# Reading a nanobody's interface with a glutaredoxin family protein

The surface this nanobody covers combines one side of a helix, several strands and the loops around them. It belongs to a glutaredoxin family protein from a Spirochaetaceae bacterium. All structures and binding effects described here are computed predictions, not laboratory measurements.

Target sequence: MPHQPESQDSLRYTDVNGSNNSNNVTVFALQRCGPCRDAKAFLDAHDVAYRYITVDWQLPDTRHAIKQRLEQAHGTRPIYPAIEVNGTLHFGFDAEQWTRLLDLGNGP

Starting nanobody: QVQLVESGGGLVQPRGSLRLSCAASGFTGTIFIMSWYRQAPGKEREMVSTILDDGSIINYSDSVKGRFTISRDNAKNTVYLHMNSLKPEDTAVYYCNANYGRYDPWGQGTQVTVSS

Predicted structure:
């Protein structure tokens, strides 16, 4: 299993560096999740800076709180991956949507 | 520029009580995780307690269990540490910490001194 950085006792995550770092980006994912792998590949290909949180890897209370937070934002059971951009959550990976959210098309 | 500001520290007698506050500002949305840490002179910073945005408490260090309670008021964006049965060993600078997206800001700390 990949080594997880020690940053806070209550939350396990991996920080990925990238030159596209103007947005505050967090991805909530599952260990066994094809769309999550696609989303990670997309972010890496666009050199996005982000925090990656594998919900399966969290201690039970942290895992519960993440799921509750995502469920409240989605209005129903979450669709993974979820991406949080500057404090706003979006559900499911969609390359066109994520390009717009992260301003990766270099706009006009 | 998220800011965390601790308050409520001071000098207290053994078996006394204090309430620490940590007010957060400069963010959008909800701060997912807030924590208290402490650092005694000559020691490394250690976790004291952690609370999630839904109010769930995920940890207390063994040294404070039964004596300290963490709580949170999301309407005020403030986390509290209620300290009871204080001991000289609790003397430290208490720091507030948050997880907010990719940022893990720290406050400047508030001194708690329990007389021996």
């Amino acid at each position: 299993m990949p080594h997880q950085p020690e940053s806070q006792d209550s939350l396990r995550y991996t920080d990925v560096n990238g030159s596209n770092n103007s947005n505050n980006v967090t991805v909530f994912a599952l260990q066994r999740c094809g769309p999550c792998r696609d989303a990670k590949a997309f972010l890496d290909a666009h050199d996005v800076a982000y925090r990656y949180i594998t919900v399966d890897w969290q201690l039970p209370d942290t895992r519960h709180a993440i799921k509750q937070r995502l469920e409240q934002a989605h209005g129903t059971r979450p669709i993974y991956p979820a991406i949080e951009v500057n404090g706003t959550l979006h559900f499911g990976f969609d390359a066109e949507q994520w390009t717009r959210l992260l301003d990766l098309g270099n706009g006009p | 520029q998220v800011q965390l500001v601790e308050s409520g520290g001071g000098l207290v007698q053994p078996r006394g009580s204090l309430r620490l506050s940590c007010a957060a500002s400069g963010f959008t949305g909800t701060i997912f995780i807030m924590s208290w840490y402490r650092q005694a002179p000559g020691k490394e910073r250690e976790m004291v307690s952690t609370i999630l945005d839904d109010g769930s408490i995920i940890n207390y260090s063994d040294s404070v269990k039964g004596r300290f309670t963490i709580s949170r008021d999301n309407a005020k964006n403030t986390v509290y540490l209620h300290m009871n049965s204080l001991k000289p060993e609790d003397t430290a600078v208490y720091y507030c910490n948050a997880n907010y997206g990719r940022y893990d800001p720290w406050g400047q700390g508030t001194q708690v001194t329990v007389s021996s």

Residues are numbered sequentially along each chain, not by an antibody scheme. CDR1, CDR2 and CDR3 are the nanobody's binding loops. Each round makes one mutation in the running best, initially the starting design, and compares the two.

## Round 1: R102E

What happens if a charge in CDR3 is reversed? The binder's Arg102 hydrogen-bonds to the target's Asn21, Asn23 and Asn24 and lies against Ala49, Tyr50 and Arg51.

Prediction: R102E is strongly disfavored by the calculation. No reliable pose emerges. Glutamate probably fails to replace arginine because it is shorter, cannot donate side-chain hydrogen bonds to backbone carbonyls, and carries the opposite charge.

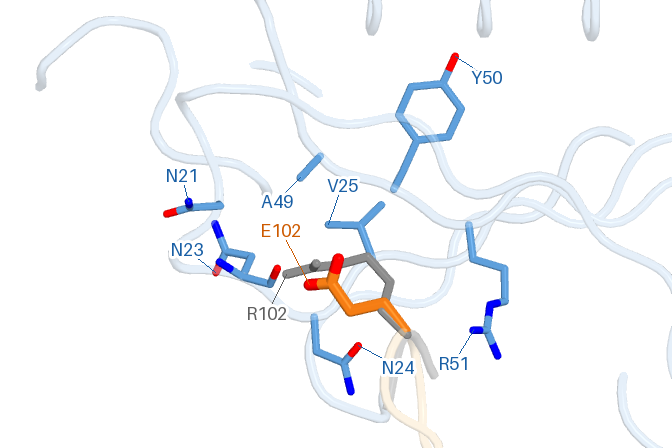
R102E overlaid on the earlier pose near Asn21, Asn23 and Arg51, with the old side chain gray, the new one orange and target residues blue. In every panel, a dashed line is a polar contact in that particular model; the text counts only contacts that most of the models share.

## Round 2: Y100S

Can a small serine stand in for Tyr100? This CDR3 residue only grazes the target's Asn24.

Prediction: The mutation is predicted to diminish binding greatly. The model finds no convincing placement. So faint a contact does not explain this, though the ring may support the loop's shape.

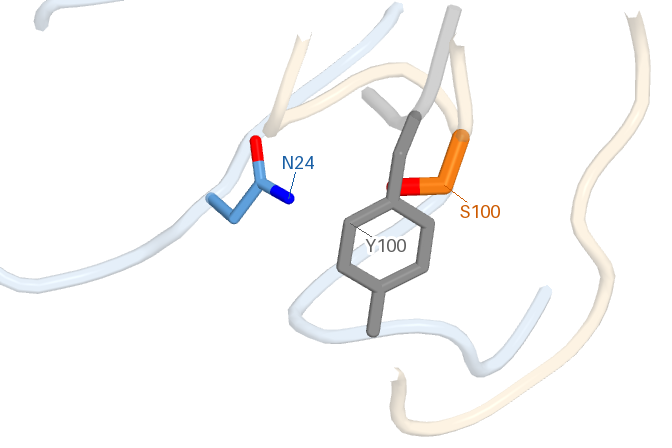
Y100S overlaid on the earlier pose beside the target's Asn24.

## Round 3: I58N

How does polar asparagine fare in place of Ile58? This CDR2 residue lightly touches Asp61 and Thr62 on the target's helix.

Prediction: The variant is far less likely to bind, by the model. Its pose is uncertain. Isoleucine may provide a nonpolar surface against the helix, or local support for CDR2, that an amide cannot.

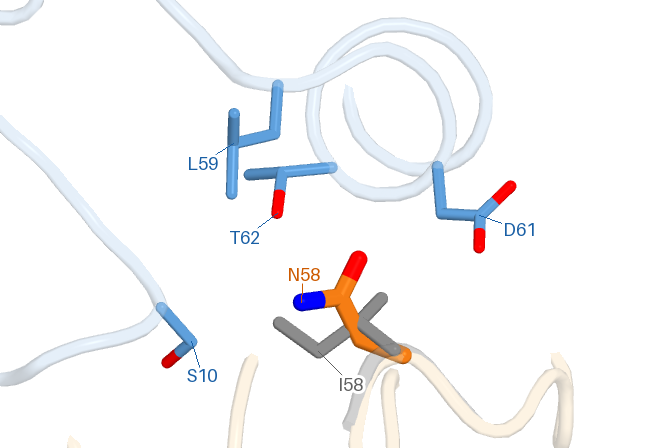
I58N overlaid on the earlier pose near the target's Asp61 and Thr62.

## Round 4: I33L

Does it matter where a side chain branches? Ile33 in CDR1 rests against the target's Leu11, and leucine has the same atoms rearranged.

Prediction: I33L is predicted to boost binding greatly, and it becomes the running best. Leu33 itself only brushes Leu11. Elsewhere, the binder's Tyr37 gains a hydrogen bond to the target's Asp9 and its Ile58 settles against Thr62, although its Asp53 nears the like-charged Glu84. The benefit seems indirect, perhaps a better seating of the whole binder.

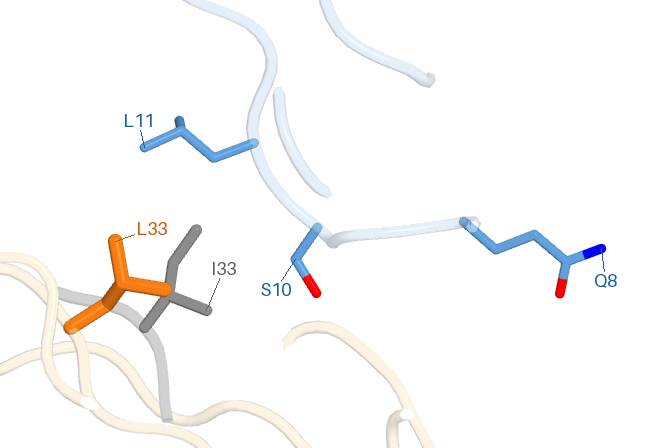
I33L with the target's Gln8, Ser10 and Leu11.

## Round 5: T28K

What does a long, charged lysine do at position 28? Here CDR1's Thr28 hydrogen-bonds to the backbone of the target's Asn86.

Prediction: The calculation disfavors T28K, so threonine stays. Lysine lies against Asn86 without the hydrogen bond. The binder's Tyr100 shifts its packing from Asn86 to Asn24, and its Tyr37 loses the bond to Asp9. A short hydroxyl side chain appears to suit this loop better.

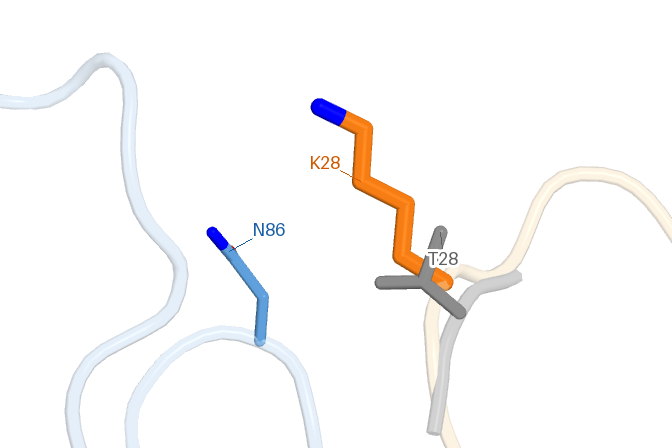
T28K beside the target's Asn86.

## Round 6: S56D

How does CDR2 respond to an added negative charge? The binder's Ser56 makes only glancing contact with Ala65 on the target's helix.

Prediction: Binding is predicted to diminish sharply. No dependable pose results. The original contact offers little explanation, but a carboxylate may be costly beside nonpolar alanine, or in a loop already carrying Asp53 and Asp54.

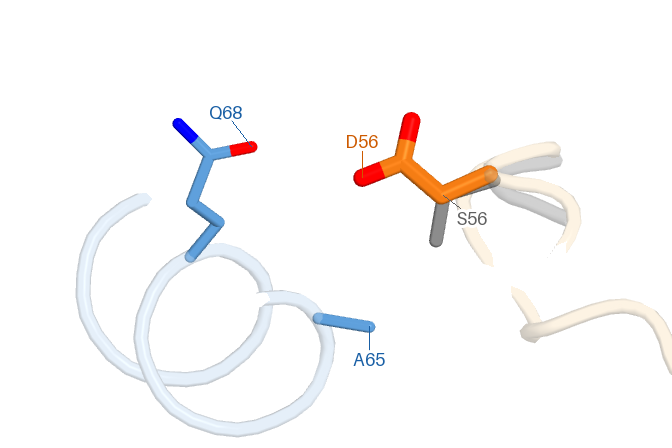
S56D overlaid on the earlier pose near the target's Ala65 and Gln68.

## Round 7: R102N

Can neutral asparagine do the work of Arg102? In the running best, this CDR3 arginine hydrogen-bonds to the target's Asn21, Asn23, Asn24, Ala49 and Arg51, and packs along Ala49 to Arg51.

Prediction: By the model, R102N is much less likely to bind. The nanobody adopts a different pose, with Asn102 hydrogen-bonding to the target's Glu71. Since a neutral replacement also fares poorly, arginine's reach or positive charge probably matters.

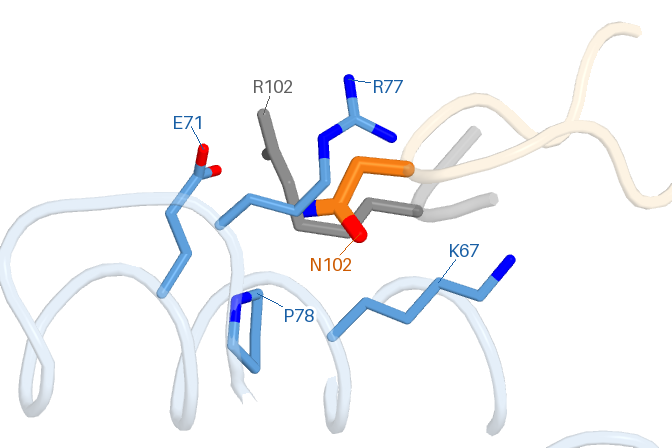
R102N with the old binder overlaid on the new pose, near the target's Lys67, Glu71 and Arg77.

## Round 8: G101Q

What follows when Gly101 acquires a glutamine side chain? This CDR3 glycine hydrogen-bonds through its backbone to Arg51, on a target strand.

Prediction: The calculation weighs heavily against G101Q. The binder cannot be placed with confidence. Glycine lets a backbone approach closely and bend unusually, and glutamine may interfere with either.

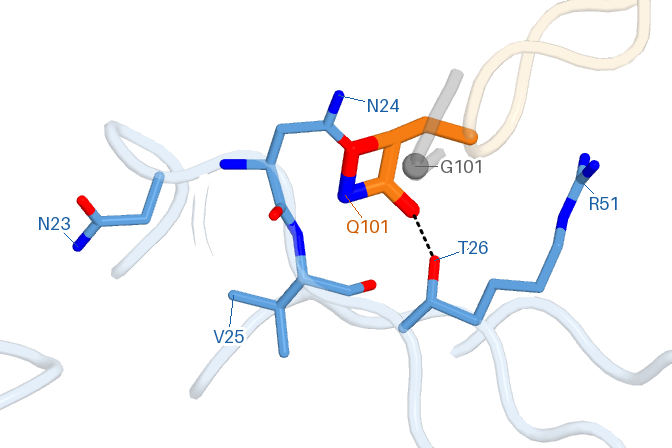
G101Q with the target's Asn24, Thr26 and Arg51.

## Round 9: D54N

What if an acid in CDR2 becomes its neutral amide? The binder's Asp54 just reaches Arg69 and Gln72 on the target's helix.

Prediction: D54N is favored by the calculation and joins I33L in the running best. Asn54 packs against Arg69 and hydrogen-bonds to Gln72. An amide can both donate and accept hydrogen bonds, which may suit glutamine, while the binder's Asp53 already supplies a counter-charge for Arg69.

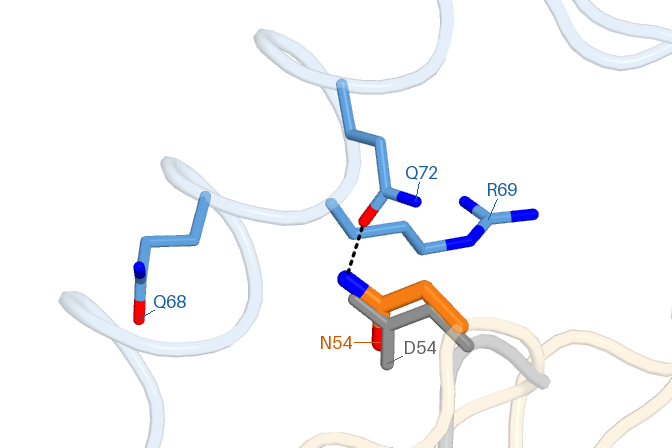
D54N with the target's Gln68, Arg69 and Gln72.

## Round 10: Y100K

Can lysine's long chain substitute for an aromatic ring? The binder's Tyr100 now rests on the target's Asn86 and hydrogen-bonds through its backbone to Asn24.

Prediction: Y100K is predicted to diminish binding severely. As with serine, no trustworthy pose appears. Neither a hydroxyl nor length is enough, suggesting that the broad, rigid ring matters.

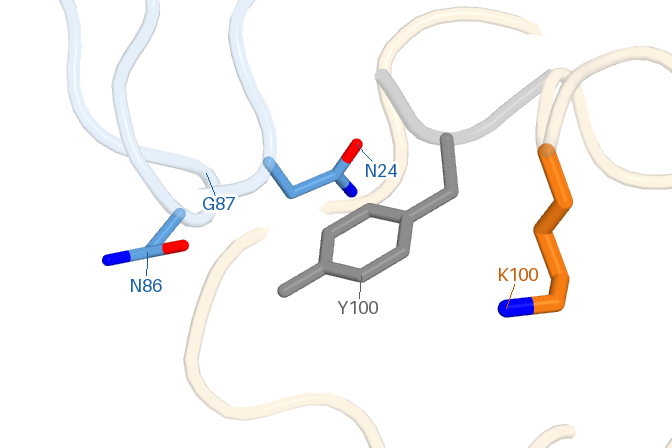
Y100K overlaid on the earlier pose near the target's Asn24, Asn86 and Gly87.

## Round 11: Y103G

What happens when Tyr103 loses its entire side chain? This CDR3 residue lies against the target's Asn24.

Prediction: Modelled binding is essentially unchanged, and the running best stands. Gly103 makes no lasting contact. The binder's Tyr100 swaps its hydrogen bond from Asn24 to Asn86, and its Arg102 trades bonds with Asn21 and Asn23 for one with Asn17. This rearrangement may compensate for the missing ring.

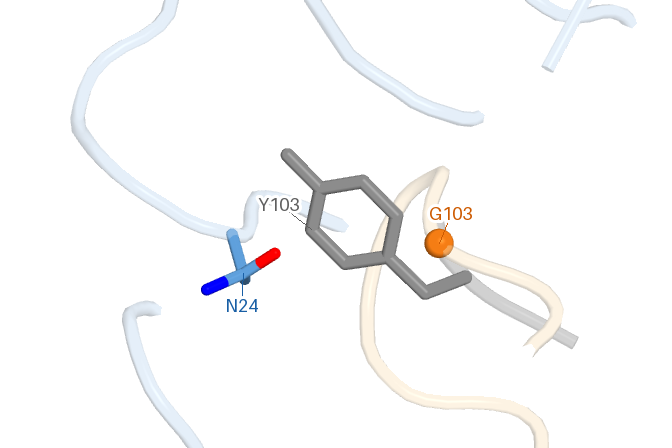
Y103G beside the target's Asn24.

## Round 12: N99L

How does nonpolar leucine compare with Asn99? This CDR3 residue sits at the fringe of the target's Leu11, Tyr13 and Arg51.

Prediction: The calculation rates the two about equally, so asparagine remains. Leu99 packs against the target's Gln8 and Leu11, while the binder's Phe32 loses its contact with Leu11. The gain and loss may cancel.

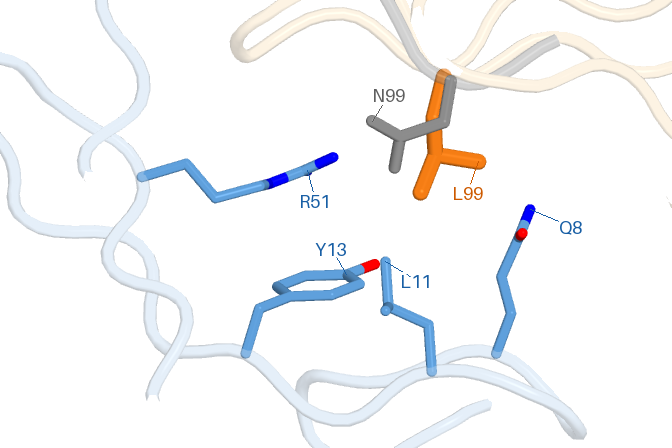
N99L with the target's Gln8, Leu11, Tyr13 and Arg51.

## Round 13: D53Y

What comes of exchanging a charge for a ring? Asp53 in CDR2 forms a salt bridge with the target's Arg69 but also lies near the negatively charged Glu84.

Prediction: The variant is about as likely to bind, by the model, and is not carried forward. The pose shifts, with Tyr53 packing on Ala65 and Arg69 and hydrogen-bonding to Gln72 and the Arg69 backbone. CDR1 gains helix contacts but loses those with the target's Phe28, Asn86 and Gly87. The new arrangement seems to be an even trade.

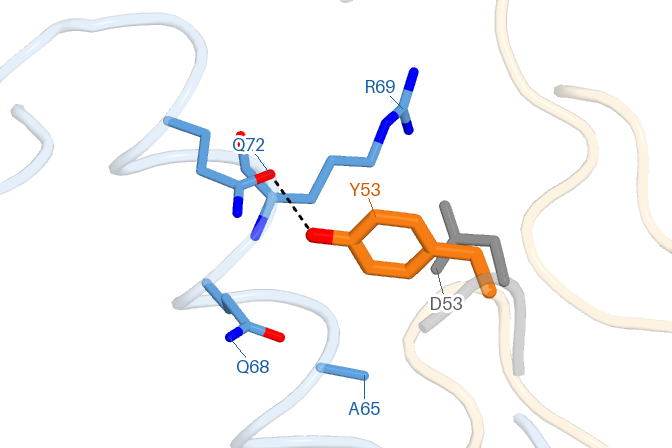
D53Y with the old binder overlaid on the new pose, near the target's Ala65, Arg69 and Gln72.

## Round 14: R102Y

How does a bulky tyrosine serve at position 102? The binder's Arg102 currently hydrogen-bonds to the target's Asn21, Asn23, Asn24 and Arg51 and leans on Ala49 and Tyr50.

Prediction: R102Y is predicted to diminish binding by a wide margin. Tyrosine packs against Asp15, Ala49 and Tyr50 but makes none of those hydrogen bonds, and the binder's Phe32 loses Leu11. With glutamate and asparagine in mind, the site appears to need arginine's combination of length, charge and hydrogen-bond donors.

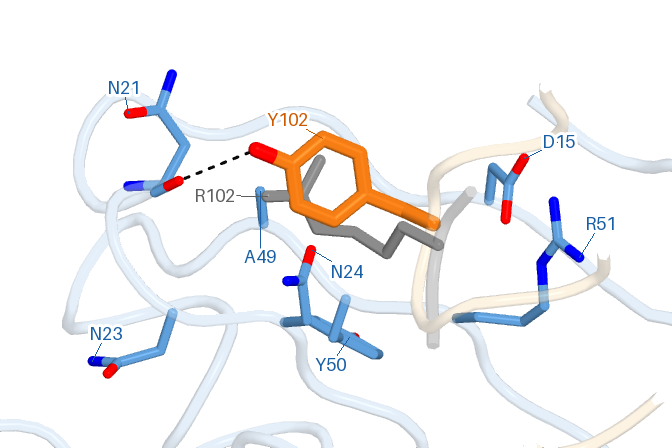
R102Y with the target's Asp15, Asn24, Ala49 and Tyr50.

## Round 15: F32L

What changes when leucine replaces Phe32? This CDR1 ring nestles among the target's Leu11, Phe28, Ile66 and Arg69.

Prediction: The calculation is roughly neutral, and phenylalanine is retained. Leu32 keeps contact with Phe28 and Arg69 but not with Leu11 or Ile66, and the binder's Gly101 loses its bond to Thr26. This largely nonpolar patch apparently does not require an aromatic partner.

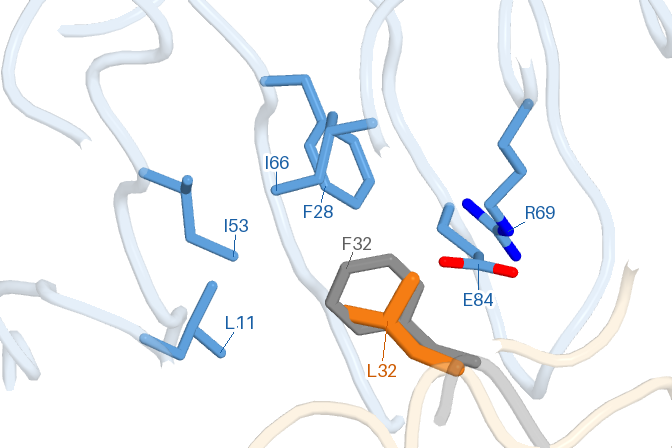
F32L with the target's Leu11, Phe28, Ile66 and Arg69.

## Round 16: G101A

What does a single methyl group do at position 101? The backbone of the binder's Gly101 now hydrogen-bonds to the target's Thr26 and Arg51.

Prediction: G101A is less likely to bind, by the model, though the drop is smaller than with glutamine. Ala101 touches Asn24 and keeps the Arg51 bond but not the Thr26 one. Neighboring CDR3 contacts rearrange, and CDR1 loses its bonds to Asn86 and Gly87. The penalty seems to grow with side-chain size, as expected in a tight space.

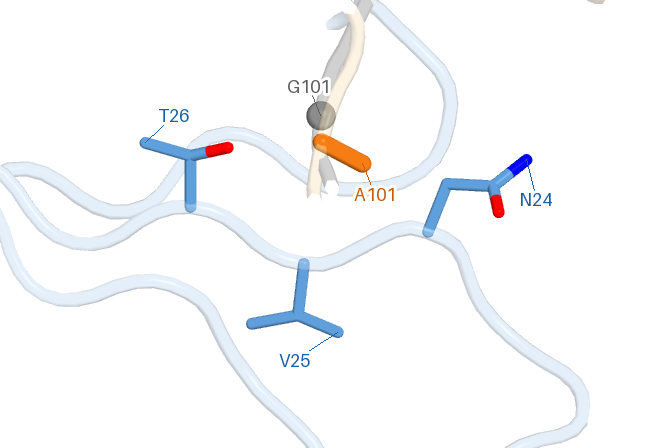
G101A with the target's Asn24, Val25 and Thr26.

## Round 17: F32I

How does isoleucine behave at position 32? The binder's Phe32 again starts out against the target's Leu11, Phe28, Ile66 and Arg69.

Prediction: F32I is strongly disfavored by the calculation. Ile32 touches Phe28 and Arg69, just as leucine does, so these contacts cannot explain the difference. The binder's Thr28 and Thr30 lose their bonds to Asn86 and Gly87, while its Thr50 gains one to Ser10 and its Asp53 moves away from Glu84. Branching next to the backbone may distort CDR1.

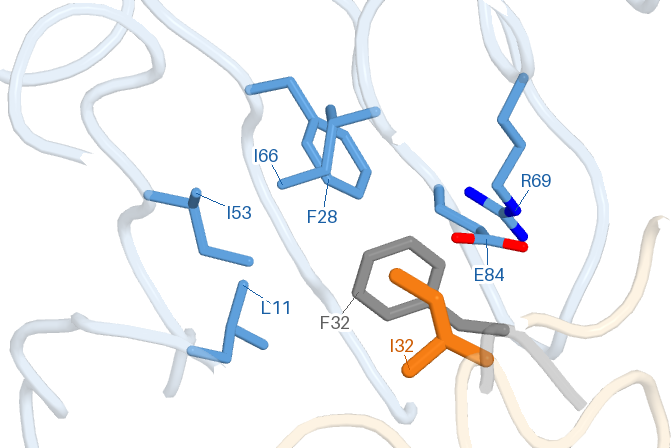
F32I with the target's Leu11, Phe28, Ile66 and Arg69.

## The resulting design

The best design overall carries I33L and D54N. It is predicted to bind far better than the starting nanobody, with a confidently modelled interface.

Final nanobody: QVQLVESGGGLVQPRGSLRLSCAASGFTGTIFLMSWYRQAPGKEREMVSTILDNGSIINYSDSVKGRFTISRDNAKNTVYLHMNSLKPEDTAVYYCNANYGRYDPWGQGTQVTVSS

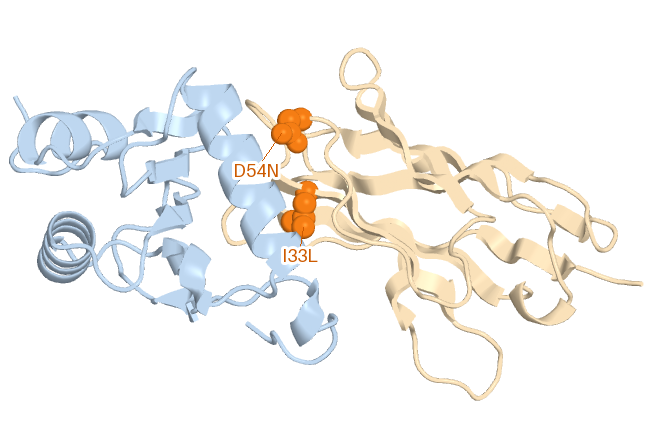
The final complex, with the target pale blue, the binder pale orange and the side chains that differ from the start as orange spheres.

## What this target wants from a binder

In CDR3, the predictions favor an aromatic ring at 100, glycine at 101 against the target's Thr26 and Arg51, and arginine at 102 reaching toward the backbone of its Asn21 and Asn23. The binder's Asp104 bonds to Tyr13 and Arg51, though it is never varied. Positions 99 and 103 tolerate the replacements tried.

In CDR1, they favor threonine at 28 beside the target's Asn86, phenylalanine or leucine at 32 on the patch around its Phe28, and leucine at 33. Along the target's helix, they favor serine at binder position 56, isoleucine at 58 and a neutral amide at 54 facing Gln72. Either aspartate or tyrosine at 53 can engage Arg69.

The calculations advise against isoleucine at 32 or 33, lysine at 28, aspartate at 56, asparagine at 58, and every replacement tried from 100 to 102. A light contact is no guarantee that a residue can safely be changed.